Designing a minibinder against a NusB/RsmB/TIM44 domain-containing protein

The target is a NusB/RsmB/TIM44 domain-containing protein from Acholeplasmataceae.

Target sequence: MEDKIARIKAMIYLYNADINNELDLDAKFIKEKCNDKLAYSIIIGTLMKLDSIDFLINKYITNYSLNRLNYVTRSIVRSATYELIYTDAKPEVVINTALDLCHEYTELEHGESSRLVNSLLDRIYKETKDGRS

Starting binder sequence: NEEEEESEEKIKELAAKLKKTKDPEERKKLVKEIAKEMKKALKSASSSERKVIIYIKMFKLMAKVANEEEVDQSFKGIQDIVLQ

The predicted pose of the binder on its target:
Amino acid sequence: MEDKIARIKAMIYLYNADINNELDLDAKFIKEKCNDKLAYSIIIGTLMKLDSIDFLINKYITNYSLNRLNYVTRSIVRSATYELIYTDAKPEVVINTALDLCHEYTELEHGESSRLVNSLLDRIYKETKDGRS
Amino acid sequence: NEEEEESEEKIKELAAKLKKTKDPEERKKLVKEIAKEMKKALKSASSSERKVIIYIKMFKLMAKVANEEEVDQSFKGIQDIVLQ
Repeated sequence: MEDKIARIKAMIYLYNADINNELDLDAKFIKEKCNDKLAYSIIIGTLMKLDSIDFLINKYITNYSLNRLNYVTRSIVRSATYELIYTDAKPEVVINTALDLCHEYTELEHGESSRLVNSLLDRIYKETKDGRS
Repeated sequence: NEEEEESEEKIKELAAKLKKTKDPEERKKLVKEIAKEMKKALKSASSSERKVIIYIKMFKLMAKVANEEEVDQSFKGIQDIVLQ
């Protein structure tokens, strides 16, 4: 429950930063804006690794690009990728939370949506943490 | 709480009216009113968890009746209330 709330707060921050072209890392500003420790760590980590995260998303997304995702879906995928790759969060929890957020925010008429996100995140996790060539 | 519920009901009424409104200037007025009521609902919420739940409910509602610009406008300046 608290972890899900923290993930939603991170998504809200990243969504608003993205839409306003303010995805720069400003740790003091972010700390003043967000007092949830887990949300803060997800926001900071996502922004610190943003280029690597976007590269992974574009590498494994099929018939799409990161820039074609709506802002909400993009923010969900970015923060989920951060947690899958750079934290010890359980992958099934991270992915299921991301899918819940897609259902709540994007399923209406813009969602291409939870199936794409599930496939993408599952592939990213398997190819990076379990992916040995 | 009672204030939170009153604001949520007003938002639902305003959203229903927005859905039926085609005049751009009247849509702008409704979006501003919805934003005002969302701030009231969020400030009245008893916990951080409750604020997040309200935010999600309102975002989902607005996505059904408004375009992307109108959704962004109605949520302008609201994230601070939720992130604290």

Every structure and outcome described here is a computational prediction, not a measurement.

The first variant, Tyr55Met + Asp72Glu, ranks about the same as the starting design. The start has no reliable docked position, so there are no earlier contacts to compare. In the variant, Met55 rests against target Ile12, and Glu72 against target Ile19 and Tyr71. These contacts bring no advantage, and the start remains the parent, the design on which the next mutations are made.

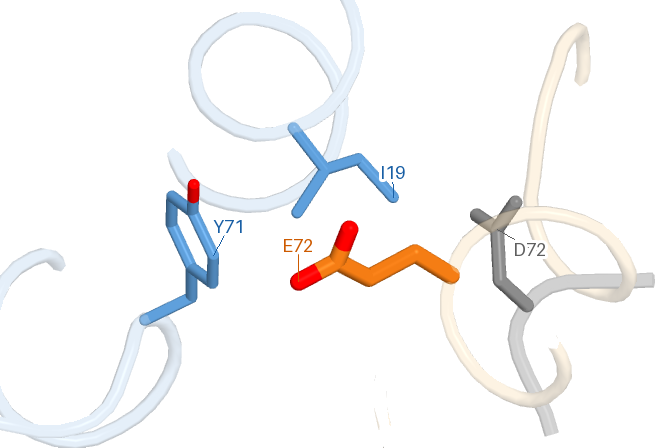
Asp72Glu near target Ile19 and Tyr71, with the old side chain in gray, the new one in orange and target residues in blue. Each close-up shows one of several predicted models, with close polar atoms joined by dashes; a bond that most other predictions lack is treated as absent in the text.

Glu49Met + Lys64Ile has a neutral predicted effect. Two charged side chains on binder helix 3 become hydrophobic, but the binder's placement stays uncertain. The parent is kept.

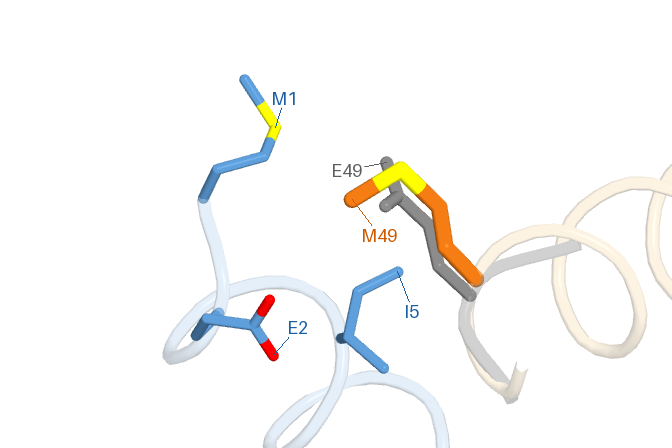
Glu49Met with target Met1, Glu2 and Ile5.

Ala63Thr + Lys64Ile also ranks level with the parent. Thr63 finds no lasting partner and Ile64 only grazes target Leu108, suggesting that this end of helix 3 offers little grip. Neither mutation is retained.

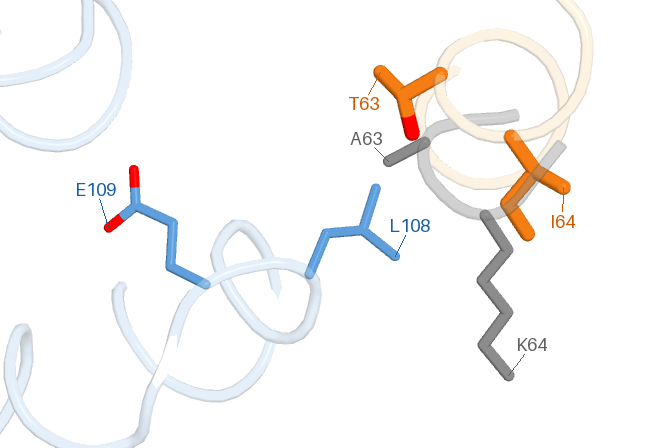
Ala63Thr + Lys64Ile near target Leu108 and Glu109.

Glu49Met + Val52Trp ranks worse and is dropped. Met49 has already appeared in a neutral pair, which casts suspicion on the bulky tryptophan, but neither parent nor variant docks reliably enough for contacts to explain the result.

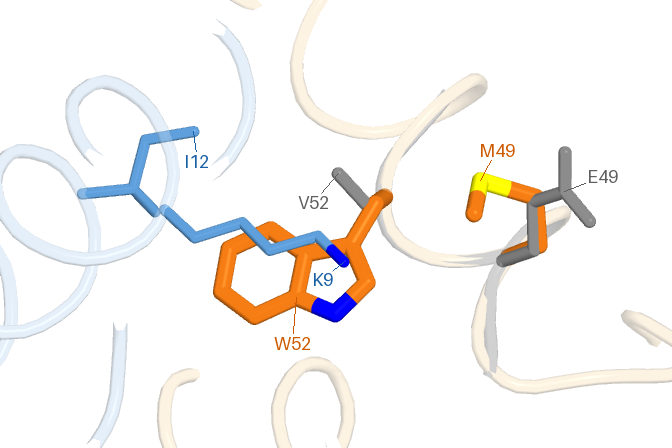
Glu49Met + Val52Trp near target Lys9 and Ile12, with the old binder laid onto the new pose.

With Phe75Met, predicted affinity increases, and this variant becomes the parent. The binder now has a defined position on the target, yet Met75, in helix 4, only brushes target Asn16. That hardly explains the gain; a flexible side chain may let the helix settle where a rigid ring did not.

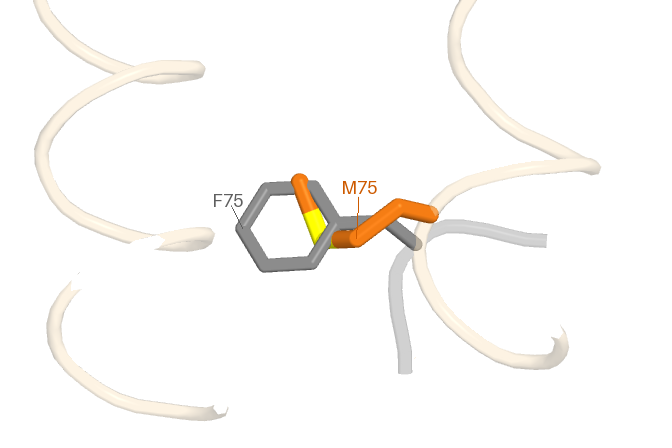
Phe75Met, with no target residue close enough to be drawn.

Tyr55His + Lys60Phe is expected to be a much weaker binder and is discarded. In the parent, Tyr55 lies against target Ile12 and hydrogen-bonds to target Asn16, while Lys60 forms a salt bridge with target Glu104. The variant loses its defined position. Phenylalanine cannot replace the charge pairing, though this pair alone cannot show which mutation is responsible.

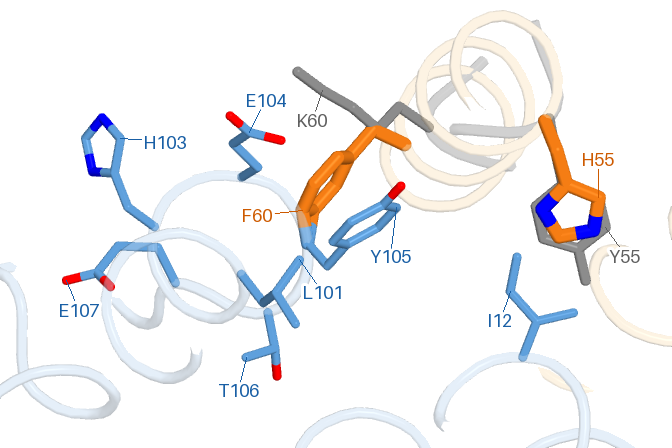
Tyr55His + Lys60Phe with target residues including Ile12, Glu104 and Tyr105.

Lys60Arg + Ala63Ile leaves predicted affinity essentially unchanged. In place of the lysine's salt bridge, Arg60 hydrogen-bonds to the backbone of target Glu104 and lies against that residue and target Leu108. Ile63 skims target Tyr105, where alanine had no steady contact. Another long, basic side chain seems acceptable at 60, but the parent stays.

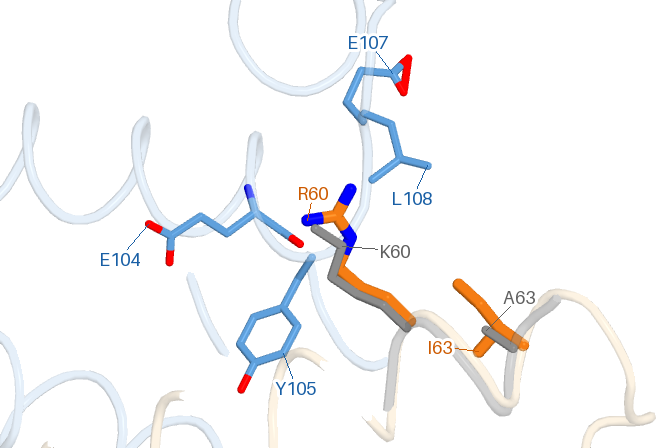
Lys60Arg + Ala63Ile with target Glu104, Tyr105, Glu107 and Leu108.

Ile56Lys + Gln84Asn ranks alongside the parent and is not adopted. Lys56 gives up the isoleucine's contact with target Ile8, keeps target Tyr105 and adds a salt bridge to target Glu104. At the binder's C-terminus, Gln84 hydrogen-bonds with target Glu32, Lys33 and Asn35, whereas the shorter Asn84 only brushes the latter two. Gains and losses may cancel.

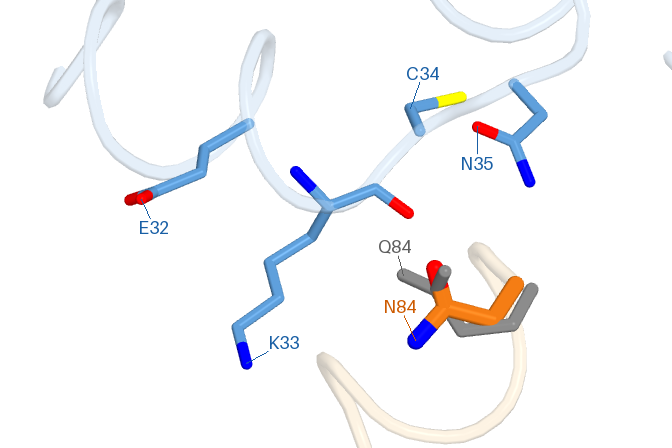
Gln84Asn with target Glu32, Lys33, Cys34 and Asn35.

For Val52Ile + Lys60Tyr, the predicted effect is strongly negative, and the parent stands. Val52 had nestled among target Ile5, Ile8 and Lys9, and Lys60 had paired with target Glu104; now the binder has no dependable placement. Both variants with an aromatic ring at 60 fare badly, suggesting that it suits this acidic spot poorly, although crowding at 52 could contribute.

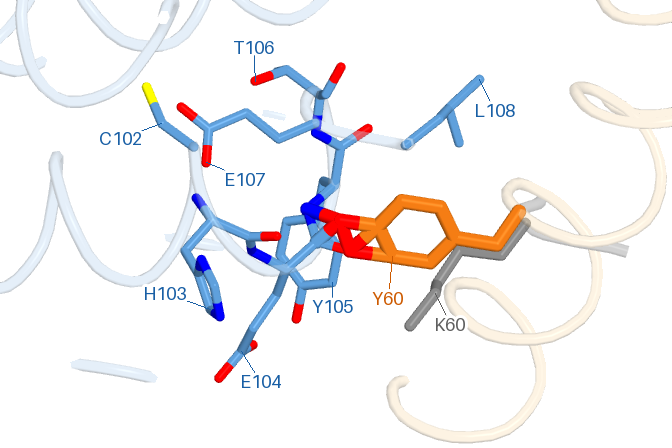
Lys60Tyr with target residues including Glu104, Tyr105 and Leu108.

Phe59Asn ranks worse and is rejected. From helix 3, Phe59 sits against target Tyr15, Val72 and Tyr105, an aromatic and hydrophobic patch well suited to its ring. With a small polar amide there, docking becomes uncertain. This single mutation points to Phe59 as an anchor.

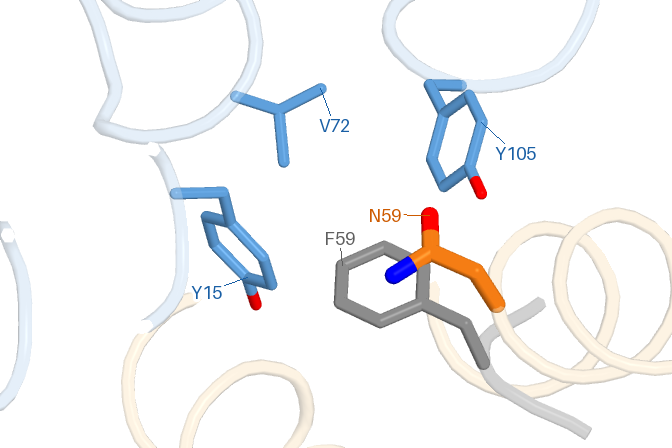
Phe59Asn with target Tyr15, Val72 and Tyr105.

Lys64Ala + Lys76Ile makes no appreciable predicted difference and is set aside. Position 64 has no stable target contact either way. In the loop after helix 4, Ile76 keeps the lysine's contact with target Asn20 and adds target Ile19, so a positive charge seems dispensable at 76 in this parent.

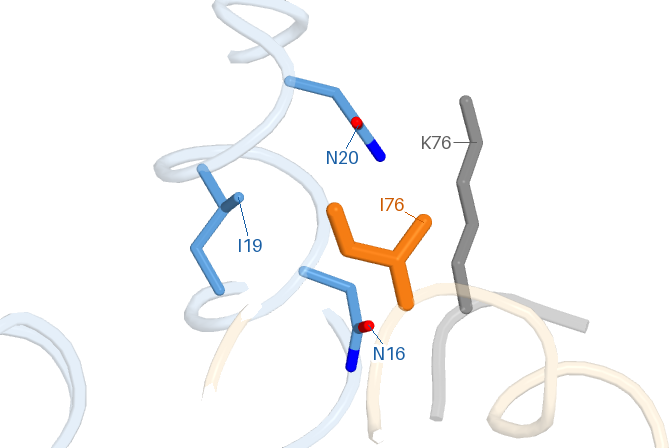
Lys76Ile with target Asn16, Ile19 and Asn20.

Predicted affinity decreases with Lys64Arg + Leu83Val, so neither is kept. Leu83, in helix 5, fits among target Lys9, Ile12, Tyr13 and Cys34, and its backbone hydrogen-bonds to that of target Asn35. The variant no longer docks convincingly. Since Lys64 has no steady partner, the likelier cause is that valine is too short to fill the leucine's site.

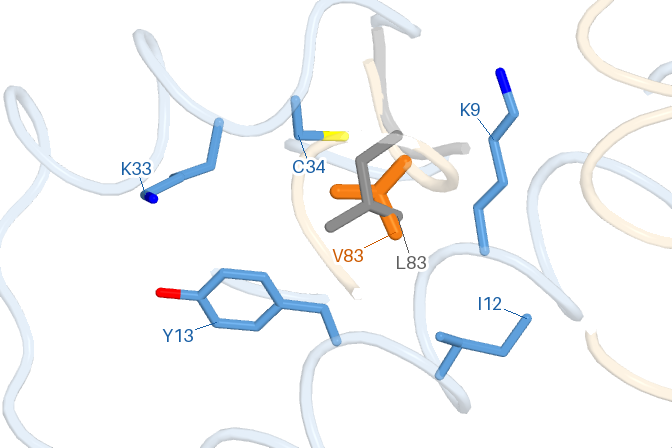
Leu83Val with target Lys9, Ile12, Tyr13, Lys33 and Cys34.

Gln79Glu is expected to be a weaker binder and is not carried forward. Gln79, also in helix 5, lies against target Asn16 and hydrogen-bonds to it. Glu79 instead forms a salt bridge with target Lys33, and binder Asp72 loses its hydrogen bond to target Asn20. An amide can both donate and accept hydrogen bonds, and the new salt bridge apparently does not repay its loss.

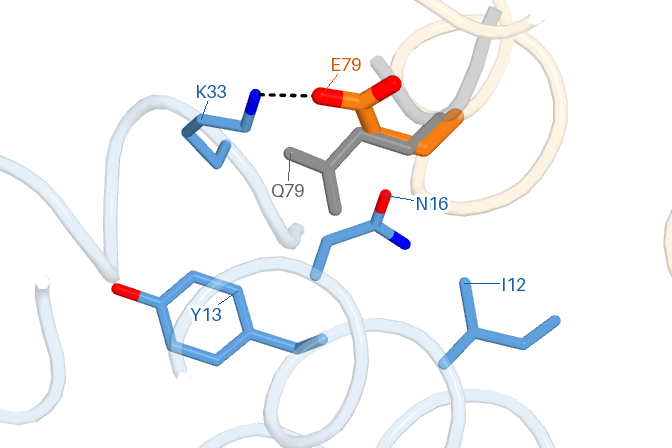
Gln79Glu with target Ile12, Tyr13, Asn16 and Lys33.

Asp72Lys ranks about equal to the parent, which is retained. Like the aspartate, Lys72 touches target Ile19 and hydrogen-bonds to target Asn20, and it adds a bond to the Ile19 backbone. These partners are uncharged, which may be why reversing the charge matters so little.

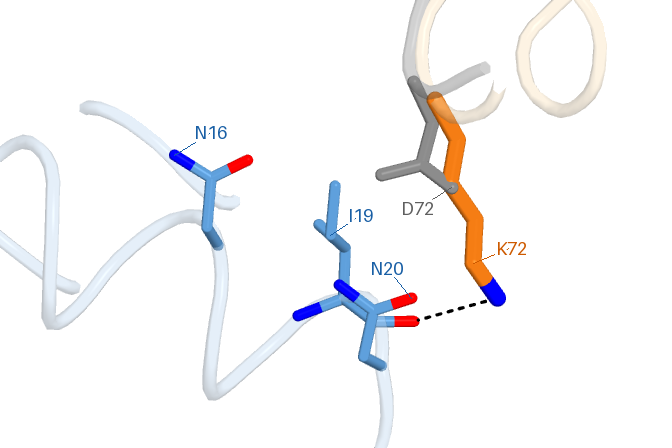
Asp72Lys with target Asn16, Ile19 and Asn20.

The predicted effect of Asp72Asn + Gln84Asn is positive, and the pair enters the parent. Asn72 preserves the contacts with target Ile19 and Asn20. Asn84 hydrogen-bonds to the backbone of target Lys33 and Asn35, losing the glutamine's bond to target Glu32. Binder Lys76 also gains a salt bridge with target Glu22. That may help, but neither mutation can be credited alone.

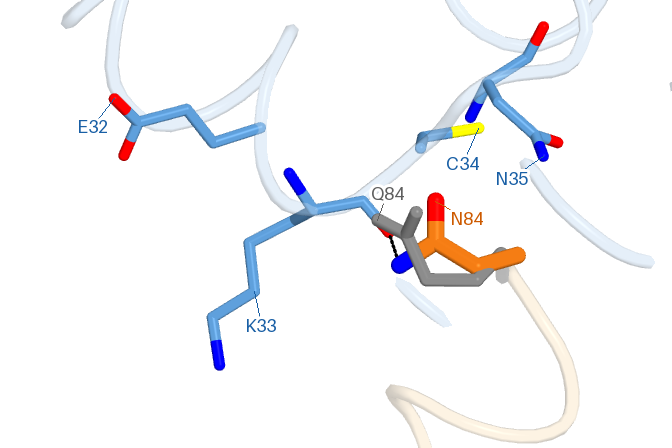
Gln84Asn with target Glu32, Lys33, Cys34 and Asn35.

Lys76Gly ranks worse, leaving the parent in place. The lysine's contact with target Asn20 and salt bridge to target Glu22 give way to a glancing touch on target Asn16. As isoleucine was tolerated earlier, the cost may lie in losing a side chain and loosening the loop, more than in losing charge.

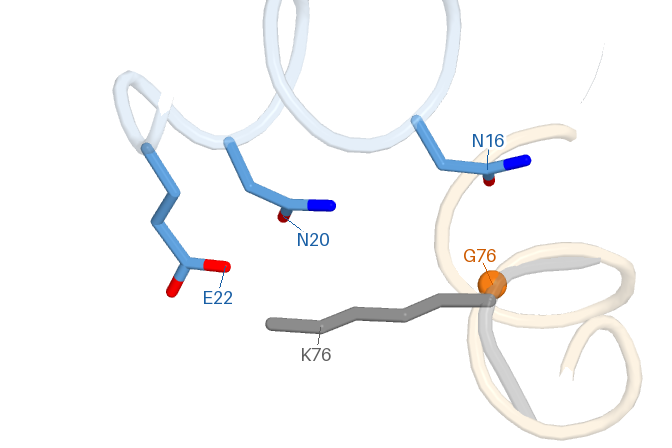
Lys76Gly with target Asn16, Asn20 and Glu22.

With Phe59Asn + Ile78Phe, predicted affinity decreases sharply, and the variant is abandoned. Asn59 retains target Tyr105 but loses target Tyr15 and Val72. Phe78 makes a backbone hydrogen bond to target Asn16, where the isoleucine had no steady contact, but this needs no ring. The result agrees with the earlier cost of removing Phe59, though Phe78 may add to it.

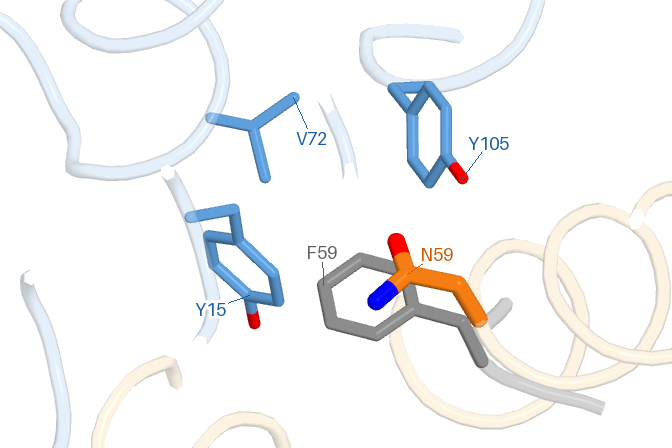
Phe59Asn with target Tyr15, Val72 and Tyr105.

Tyr55His + Ile56Lys is expected to be a stronger binder and becomes the parent. His55 keeps target Ile12 and loses the hydrogen bond to target Asn16, but now lies against target Tyr15 and Tyr105 and hydrogen-bonds to the latter. Lys56 keeps the isoleucine's contact with Tyr105 and adds a salt bridge to target Glu104. Binder Asn72 switches its hydrogen bond from target Asn20 to Tyr15. A compact polar ring and a long basic side chain plausibly suit this mix of tyrosines and acid. His55's presence here also makes Phe60 the likelier culprit in their earlier pairing.

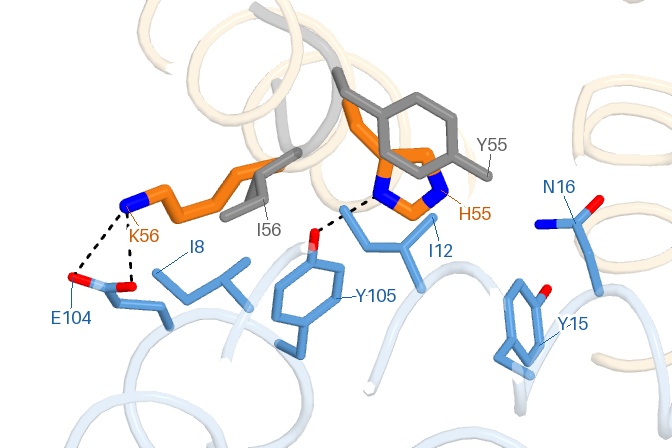
Tyr55His + Ile56Lys with target Ile8, Ile12, Tyr15, Asn16, Glu104 and Tyr105.

Lys76Glu + Gly77Arg ranks better and is carried forward. In this parent, Lys76 rests on target Ile19 and Asn20 without its earlier salt bridge; Glu76 touches them only lightly. Where Gly77 merely skimmed the surface, Arg77 forms a salt bridge with target Glu22 and a backbone hydrogen bond to target Asn16. The loop's positive charge may be better placed at 77, though the two mutations are not tested separately.

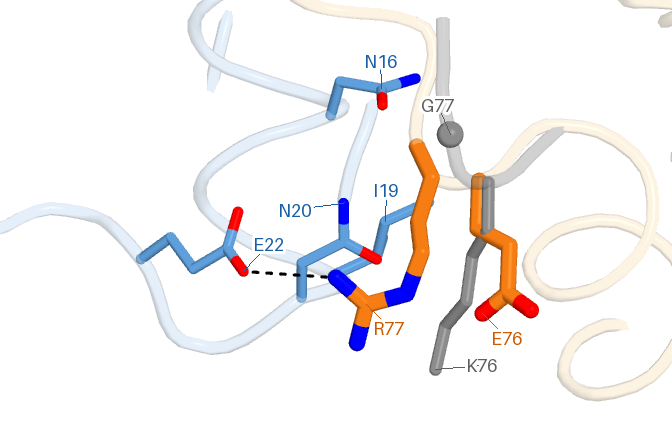
Lys76Glu + Gly77Arg with target Asn16, Ile19, Asn20 and Glu22.

This variant is the best design overall, ranking far better than the start and having a confidently predicted interface. It carries Tyr55His + Ile56Lys + Asp72Asn + Phe75Met + Lys76Glu + Gly77Arg + Gln84Asn.

Final binder sequence: NEEEEESEEKIKELAAKLKKTKDPEERKKLVKEIAKEMKKALKSASSSERKVIIHKKMFKLMAKVANEEEVNQSMERIQDIVLN

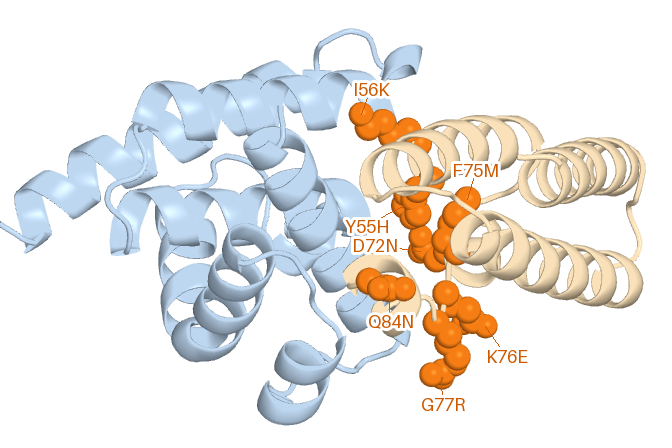
The whole final complex, with the target in pale blue, the binder in pale orange and side chains that differ from the start as orange spheres.

On binder helix 3, the predictions favor a large hydrophobic ring at 59, against target Tyr15, Val72 and Tyr105. They favor histidine at 55, beside the same tyrosines, together with lysine at 56, facing target Glu104. Position 60 suits lysine or arginine, and valine at 52 covers target Ile8.

Farther along the binder, they favor methionine at 75 and asparagine at 72, both against target Tyr15, and arginine at 77, paired with target Glu22 and introduced alongside Glu76. Position 79 prefers glutamine near target Asn16, Asn20 and Glu22. Leucine at 83 fills the site formed by target Tyr13, Phe29, Ile30, Lys33 and Cys34, while Asn84 bonds through its backbone to target Asn35.

The predictions argue against asparagine at 59, glycine at 76 and glutamate at 79. From paired mutations, and so less certainly, they also disfavor aromatics at 60, larger residues at 52 and a shorter one at 83. Positions 63 and 64 appear to offer little.